Nanobody variants against a winged helix-turn-helix regulator

The starting design was a nanobody (VHH) of 116 residues that could not be placed reliably on its target, a winged helix-turn-helix transcriptional regulator from Rhodobacterales.

Target sequence: MYKKTPEILGRRNAGATARRQLVLDQLARPRTQMELQTRLGMSRTGLLHLLRRMQRDGLIHPAEKIGVTRVWERGGA

Starting nanobody: EVQLVESGGGLVQPGRSLTLSCAASGFLSRIKAAGWYRQAPGKQRELVAAISGGNTKYADSVKGRFTISRDNAKNSIYLQMNSLRPEDTALYYCAAIEKGTDILYWGQGTQVTVSS

Predicted starting complex, target first:
Amino acid sequence: MYKKTPEILGRRNAGATARRQLVLDQLARPRTQMELQTRLGMSRTGLLHLLRRMQRDGLIHPAEKIGVTRVWERGGA
Amino acid sequence: EVQLVESGGGLVQPGRSLTLSCAASGFLSRIKAAGWYRQAPGKQRELVAAISGGNTKYADSVKGRFTISRDNAKNSIYLQMNSLRPEDTALYYCAAIEKGTDILYWGQGTQVTVSS
Repeated sequence: MYKKTPEILGRRNAGATARRQLVLDQLARPRTQMELQTRLGMSRTGLLHLLRRMQRDGLIHPAEKIGVTRVWERGGA
Repeated sequence: EVQLVESGGGLVQPGRSLTLSCAASGFLSRIKAAGWYRQAPGKQRELVAAISGGNTKYADSVKGRFTISRDNAKNSIYLQMNSLRPEDTALYYCAAIEKGTDILYWGQGTQVTVSS
């Protein structure tokens, strides 16, 4: 598991930058939303908000669902 | 813990067929949904086919040519690929979602190359 300092790149909020990096680290391979909630200790709503912001910023994208389950991946669409 | 191992990839001529297999080391009864994804160089990974609760789903580009199936006795998921085209060239990944945990398991991928 890689760790990166929150000061590596320009950022608007140290806590937000650290949380984004944790998501990126977990998405070294595709993961479901539930996996991310569990691994990051976040609520469903809090994680969805974060993921949507990261998607808007081109850092992650939703992969096609498997069944009814949403999968996330690193990188822009 | 579920491990997925794909096999059946290879180099084939356009118009030919291949069957991909995905062997699960755990029991498929622990899997609520499974599927095949593919990724070509420089492209996004895309879902090719999925199976969940007896229902199947296919990408538009493969409908009528590809068939996903599951054999619980063999703990395996298959992708029958007919009428292969050069644009089907990609690394094909088996994926499965465990009941209760929603943990997504991936295989390492098997290469399919369709070239004349």

All structures and effects described here came from computation, and none was measured in an experiment. Residues are numbered sequentially along each chain, not by an antibody scheme.

The first swap, S52Y in CDR2, raised predicted affinity. With serine there had been no dependable binding mode, whereas Tyr52 lay against Gly67 in a target loop. Glycine leaves its backbone exposed, and a broad aromatic ring probably covered that surface in a way a small serine could not. This variant became the best design so far.

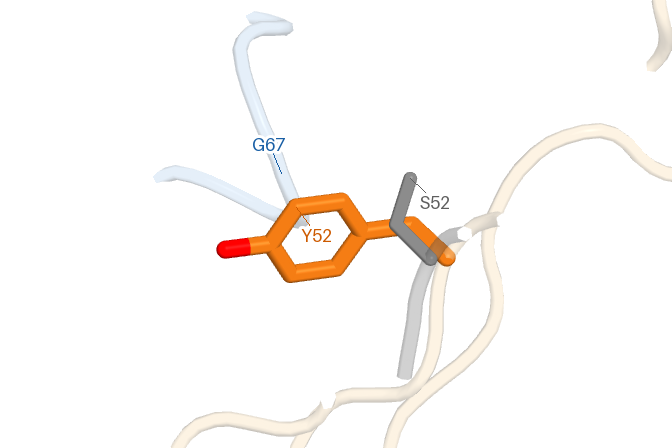
The S52Y swap beside target Gly67, with the old side chain in gray, the new one in orange and the target in blue. Each close-up shows one of several predicted models, with close polar atoms joined by dashes; the text goes by what most predictions agree on, which may be fewer bonds.

D102Q, in CDR3, left predicted affinity about the same. Like the aspartate, the glutamine made a backbone hydrogen bond to target Thr32 and rested against Met34 in a target helix. These contacts apparently did not need a negative charge on the side chain. Asp102 was retained.

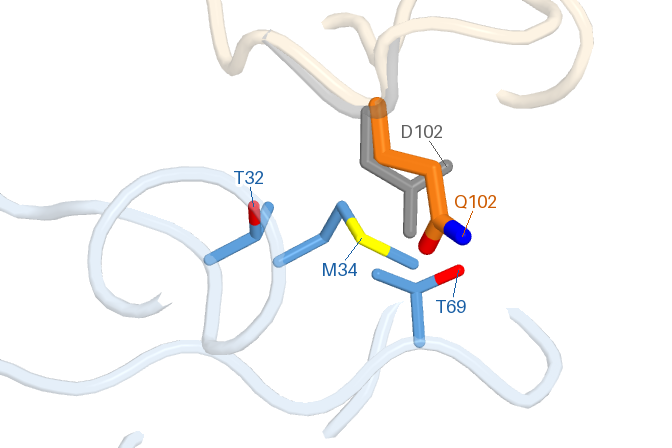
D102Q with target Thr32, Met34 and Thr69.

At the next CDR3 position, I103N also had a neutral predicted effect and was not adopted. Ile103 had packed against target Glu35, which the asparagine only grazed, while binder Leu104 gained contact with target Thr32. The gain may have offset the loss, or the isoleucine's packing may have been worth little.

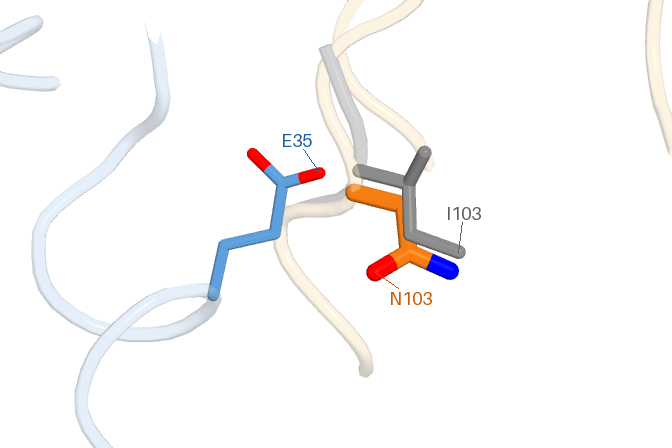
I103N next to target Glu35.

The variant with I97H in CDR3 was predicted to bind far worse. Ile97 had nestled against Ile66 and Thr69 of the target loop, and with histidine the nanobody had no reliable placement. An aliphatic side chain suits that largely nonpolar patch, and the flat, more polar imidazole was probably a poor match in both shape and chemistry.

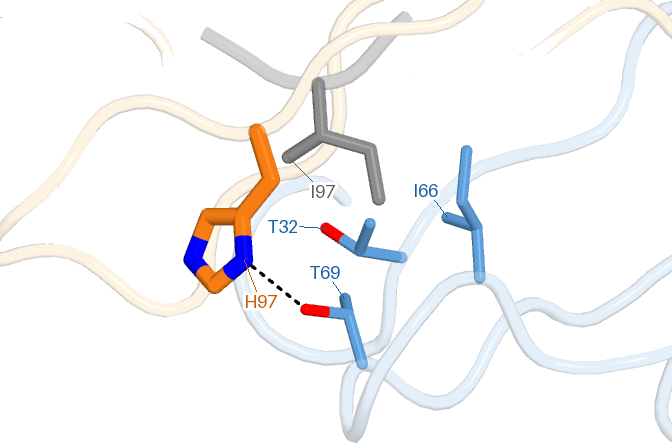
I97H among target Thr32, Ile66 and Thr69.

For K32L in CDR1, the predicted effect was negative. Binder Lys32 had only brushed target Thr69, yet the leucine variant could not be positioned with confidence. So marginal a contact did not explain the loss.

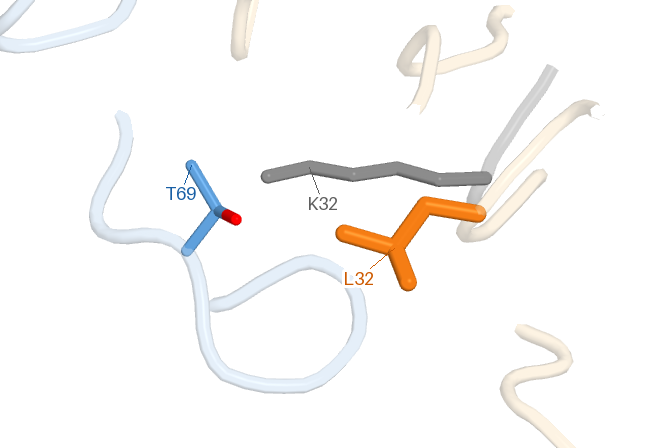
K32L near target Thr69.

A33Y, also in CDR1, lowered predicted affinity. The methyl group of Ala33 had sat against target Ile66, and the tyrosine left the binding mode uncertain. There was probably too little room for a ring so close to the target loop.

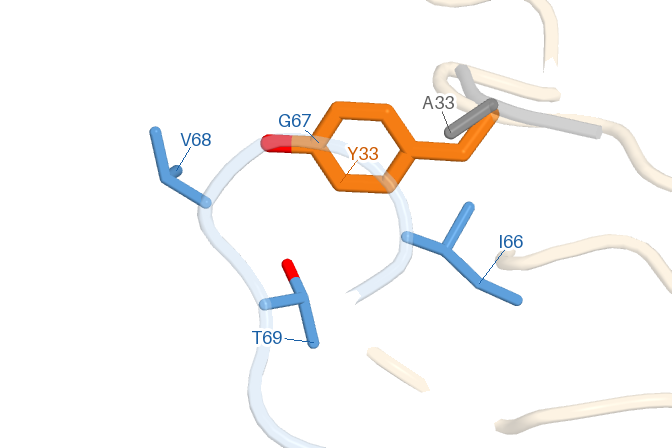
A33Y alongside target Ile66, Gly67, Val68 and Thr69.

D102Q+I103T was predicted to bind about as well as the best design so far, which still carried only S52Y. Gln102 preserved the backbone hydrogen bond to target Thr32 and the contact with Met34. Thr103 scarcely reached target Glu35, and binder Ala33 lost its packing against target Ile66. As with asparagine, a small polar residue at position 103 loosened the contact with Glu35 at no evident cost.

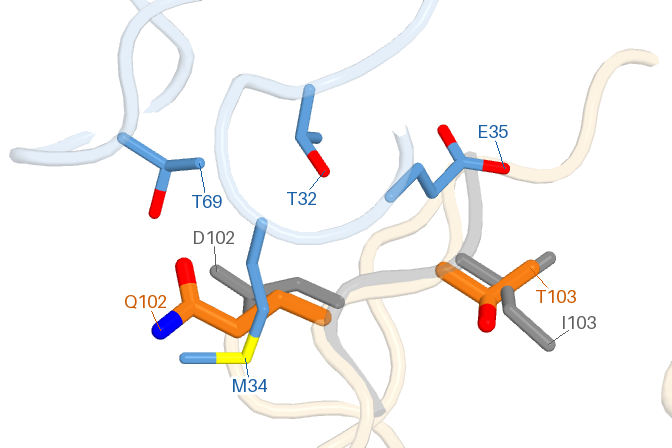
D102Q+I103T with target Thr32, Met34, Glu35 and Thr69.

With Y52R+D102T, predicted affinity was lower. Tyr52 had covered target Gly67 and Asp102 had engaged target Thr32 and Met34, but the double variant gave no trustworthy arrangement. Losing the ring and placing a branched threonine near the target helix were both plausible causes, and this variant could not separate them.

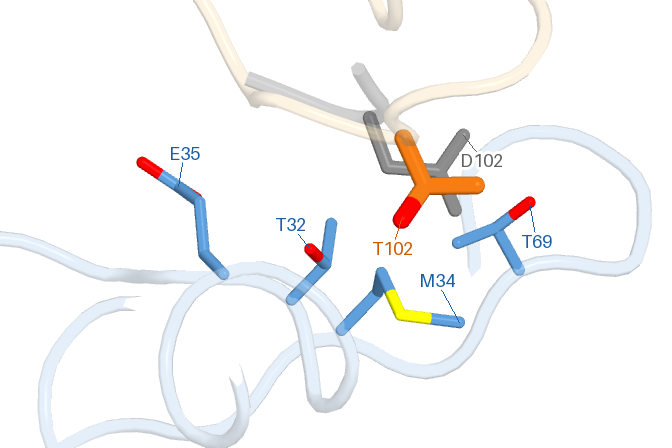
The D102T swap with target Thr32, Met34, Glu35 and Thr69.

I103L had a negative predicted effect. Where isoleucine had leaned on target Glu35, its isomer left the complex poorly defined. The contacts offered no explanation, and since asparagine and threonine had been tolerated, hydrophobicity alone seemed a poor guide to this position.

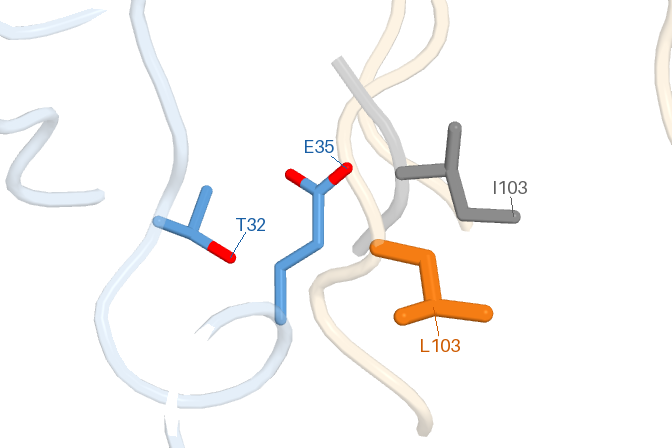
I103L near target Thr32 and Glu35.

The Y52N variant was predicted to bind worse. Without the ring over target Gly67, the nanobody again lacked a settled position. This swap isolated position 52, and together with the serine and arginine results it suggested that the site preferred a broad, flat surface to a purely polar or charged group.

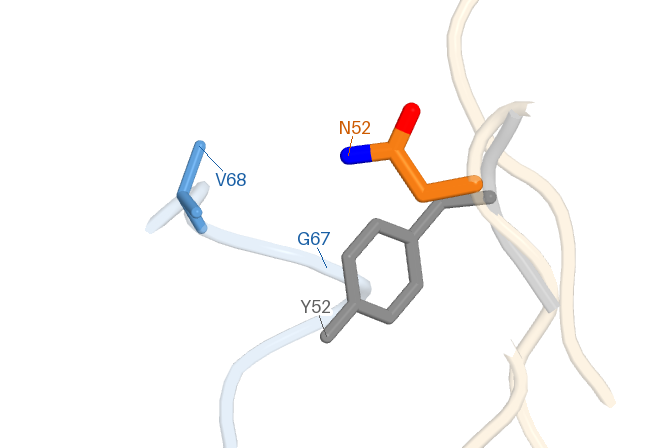
Y52N beside target Gly67 and Val68.

L104A, in CDR3, gave much higher predicted affinity. Leu104 had made backbone hydrogen bonds to target Arg29 and Glu35 and had packed against Pro30 and Val71. Alanine kept only the bond to Glu35, but the binder's framework Trp106 now reached Val71 on a target strand. The leucine's bulk may have obstructed a better fit of its neighbours, outweighing its own contacts. The best design so far now carried S52Y+L104A.

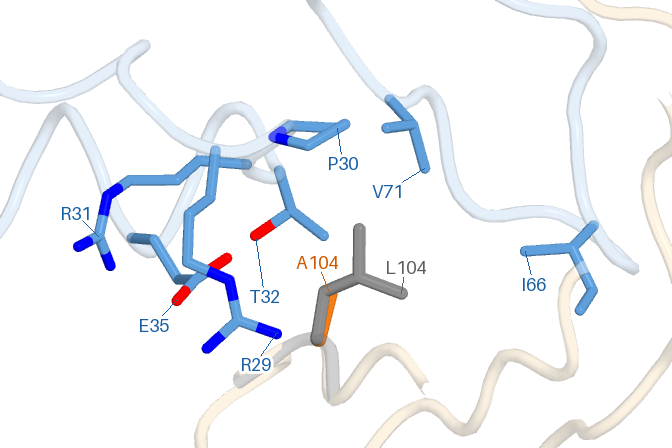
L104A surrounded by target Arg29, Pro30, Arg31, Thr32, Glu35, Ile66 and Val71.

On that background, the predicted effect of D102V was strongly negative. Valine kept the backbone hydrogen bond to target Thr32 and the packing against Met34, and it even added packing against Thr32. Binder Ala33 lost contact with target Ile66, although the same loss had been harmless earlier, so the contacts did not account for the drop. Glutamine had been tolerated here, while valine and threonine both appeared in poorer variants. One possible reading was that branching at the beta carbon strained this part of CDR3.

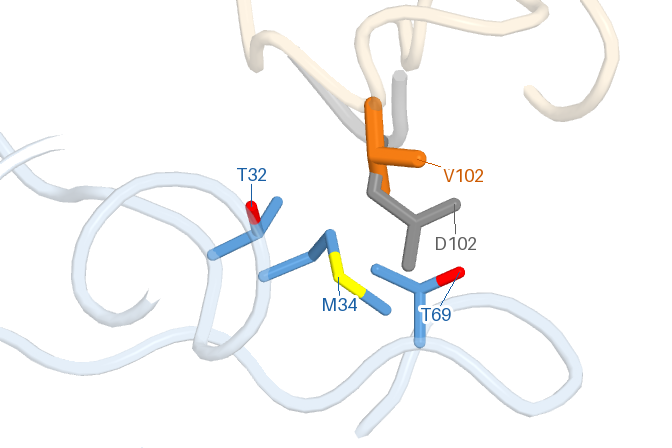
D102V with target Thr32, Met34 and Thr69.

G35D, in CDR1, sharply lowered predicted affinity. Binder Gly35 had hardly met target Ile66, whereas the aspartate pressed against it and hydrogen bonded to the backbone of Gly67. Nearby, framework Tyr37 gave up its packing against target Ile66 for Glu64, and its hydrogen bond moved from the backbone of Glu64 to that of Lys65. Binder Ala33 also lost Ile66, while Tyr52 gained target Val68. The likely cost was a charge buried beside a hydrophobic residue, along with displacement of the side chains that had enclosed it.

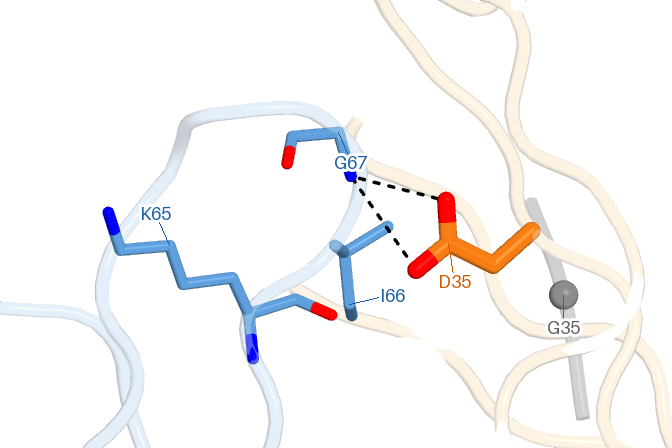
G35D against target Lys65, Ile66 and Gly67.

The variant with K32H+I103Y was predicted to bind better. His32, like the lysine, only skimmed target Thr69. Tyr103 maintained the packing against target Glu35 and added a hydrogen bond to Arg29. In the framework, Trp106 gained contact with target Arg29, and Gln44 formed a hydrogen bond to the backbone of target Gly76. Tyrosine can pack with its ring while reaching a polar partner, which made it a plausible contributor, but neither swap was tried alone. Both were carried into the best design so far.

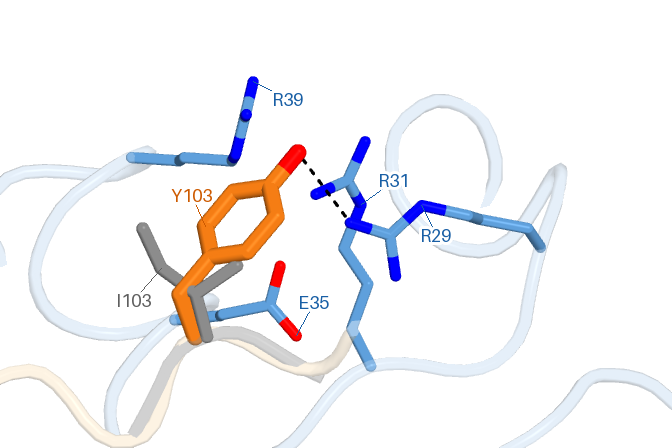
The I103Y swap with target Arg29, Arg31, Glu35 and Arg39.

Predicted affinity was far lower for A34G+G100L, which altered CDR1 and CDR3 together. Binder Ala34 had been in faint contact with target Ile66, as had binder Gly100 with target Met34, and the variant had no credible placement. Removing a methyl group might have loosened the nanobody's fold, or replacing glycine might have prevented a turn in CDR3. The loss could not be assigned to either swap.

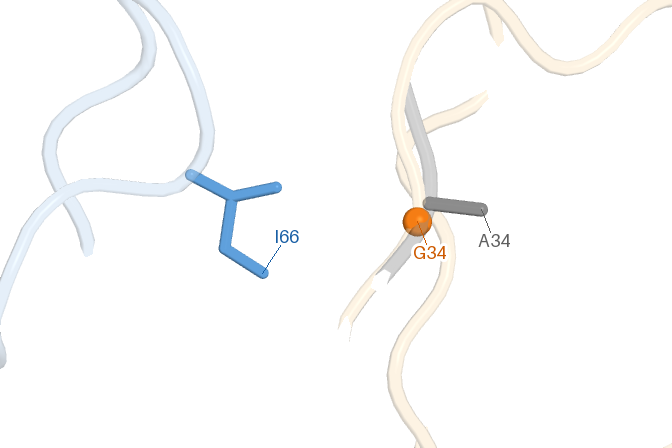
The A34G swap near target Ile66.

The reversion A104L was predicted to bind far worse. In the best design so far, Ala104 made backbone hydrogen bonds to target Arg29 and Glu35, and restoring leucine left the nanobody without a well-defined position. The preference for alanine therefore held with His32 and Tyr103 present, supporting the idea that a small side chain let this stretch of CDR3 fit against the target.

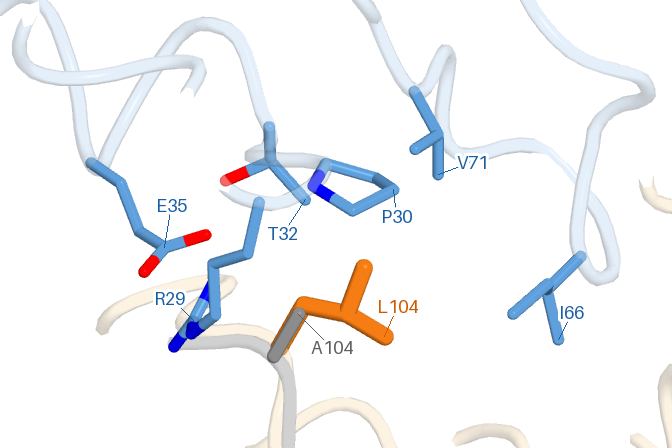
A104L among target Arg29, Pro30, Thr32, Glu35, Ile66 and Val71.

The best design overall carried K32H+S52Y+I103Y+L104A. It was predicted to bind far better than the starting nanobody, although confidence in its modelled interface was only moderate.

Final nanobody: EVQLVESGGGLVQPGRSLTLSCAASGFLSRIHAAGWYRQAPGKQRELVAAIYGGNTKYADSVKGRFTISRDNAKNSIYLQMNSLRPEDTALYYCAAIEKGTDYAYWGQGTQVTVSS

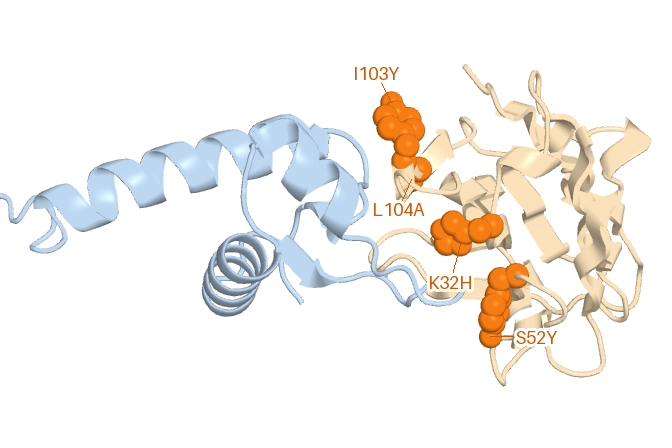
The whole final complex, with the target in pale blue, the binder in pale orange and the side chains that differ from the start as orange spheres.

Taken together, the predictions favored a binder that held two stretches of the target. At the loop from Glu64 to Thr69, they favored an aromatic ring at binder position 52 over Gly67, an aliphatic Ile97 against Ile66 and Thr69, and small residues at binder positions 33 and 35 that left room for Ile66. The framework shared this side of the interface, with Tyr37 and Leu47 hydrogen bonded to target Glu64. Beyond the loop, binder Arg45 formed a salt bridge with target Glu73, and Gln44 met target His61, Gly76 and Ala77. These framework residues were never varied, so their importance was inferred from contacts alone.

Along the target stretch from Arg29 to Glu35, the predictions favored backbone hydrogen bonds from CDR3, with side chains that accommodated them. That meant aspartate or glutamine at position 102 and alanine at 104, with Trp106 lying against target Arg29 and Pro30. Tyrosine at 103 was favored in combination with histidine at binder position 32. The single swaps to avoid were leucine at 32, 103 or 104, tyrosine at 33, aspartate at 35, a small polar residue at 52, histidine at 97 and valine at 102. Extra contacts at a swapped residue did not reliably raise predicted affinity, and the largest predicted gain came from making a side chain smaller.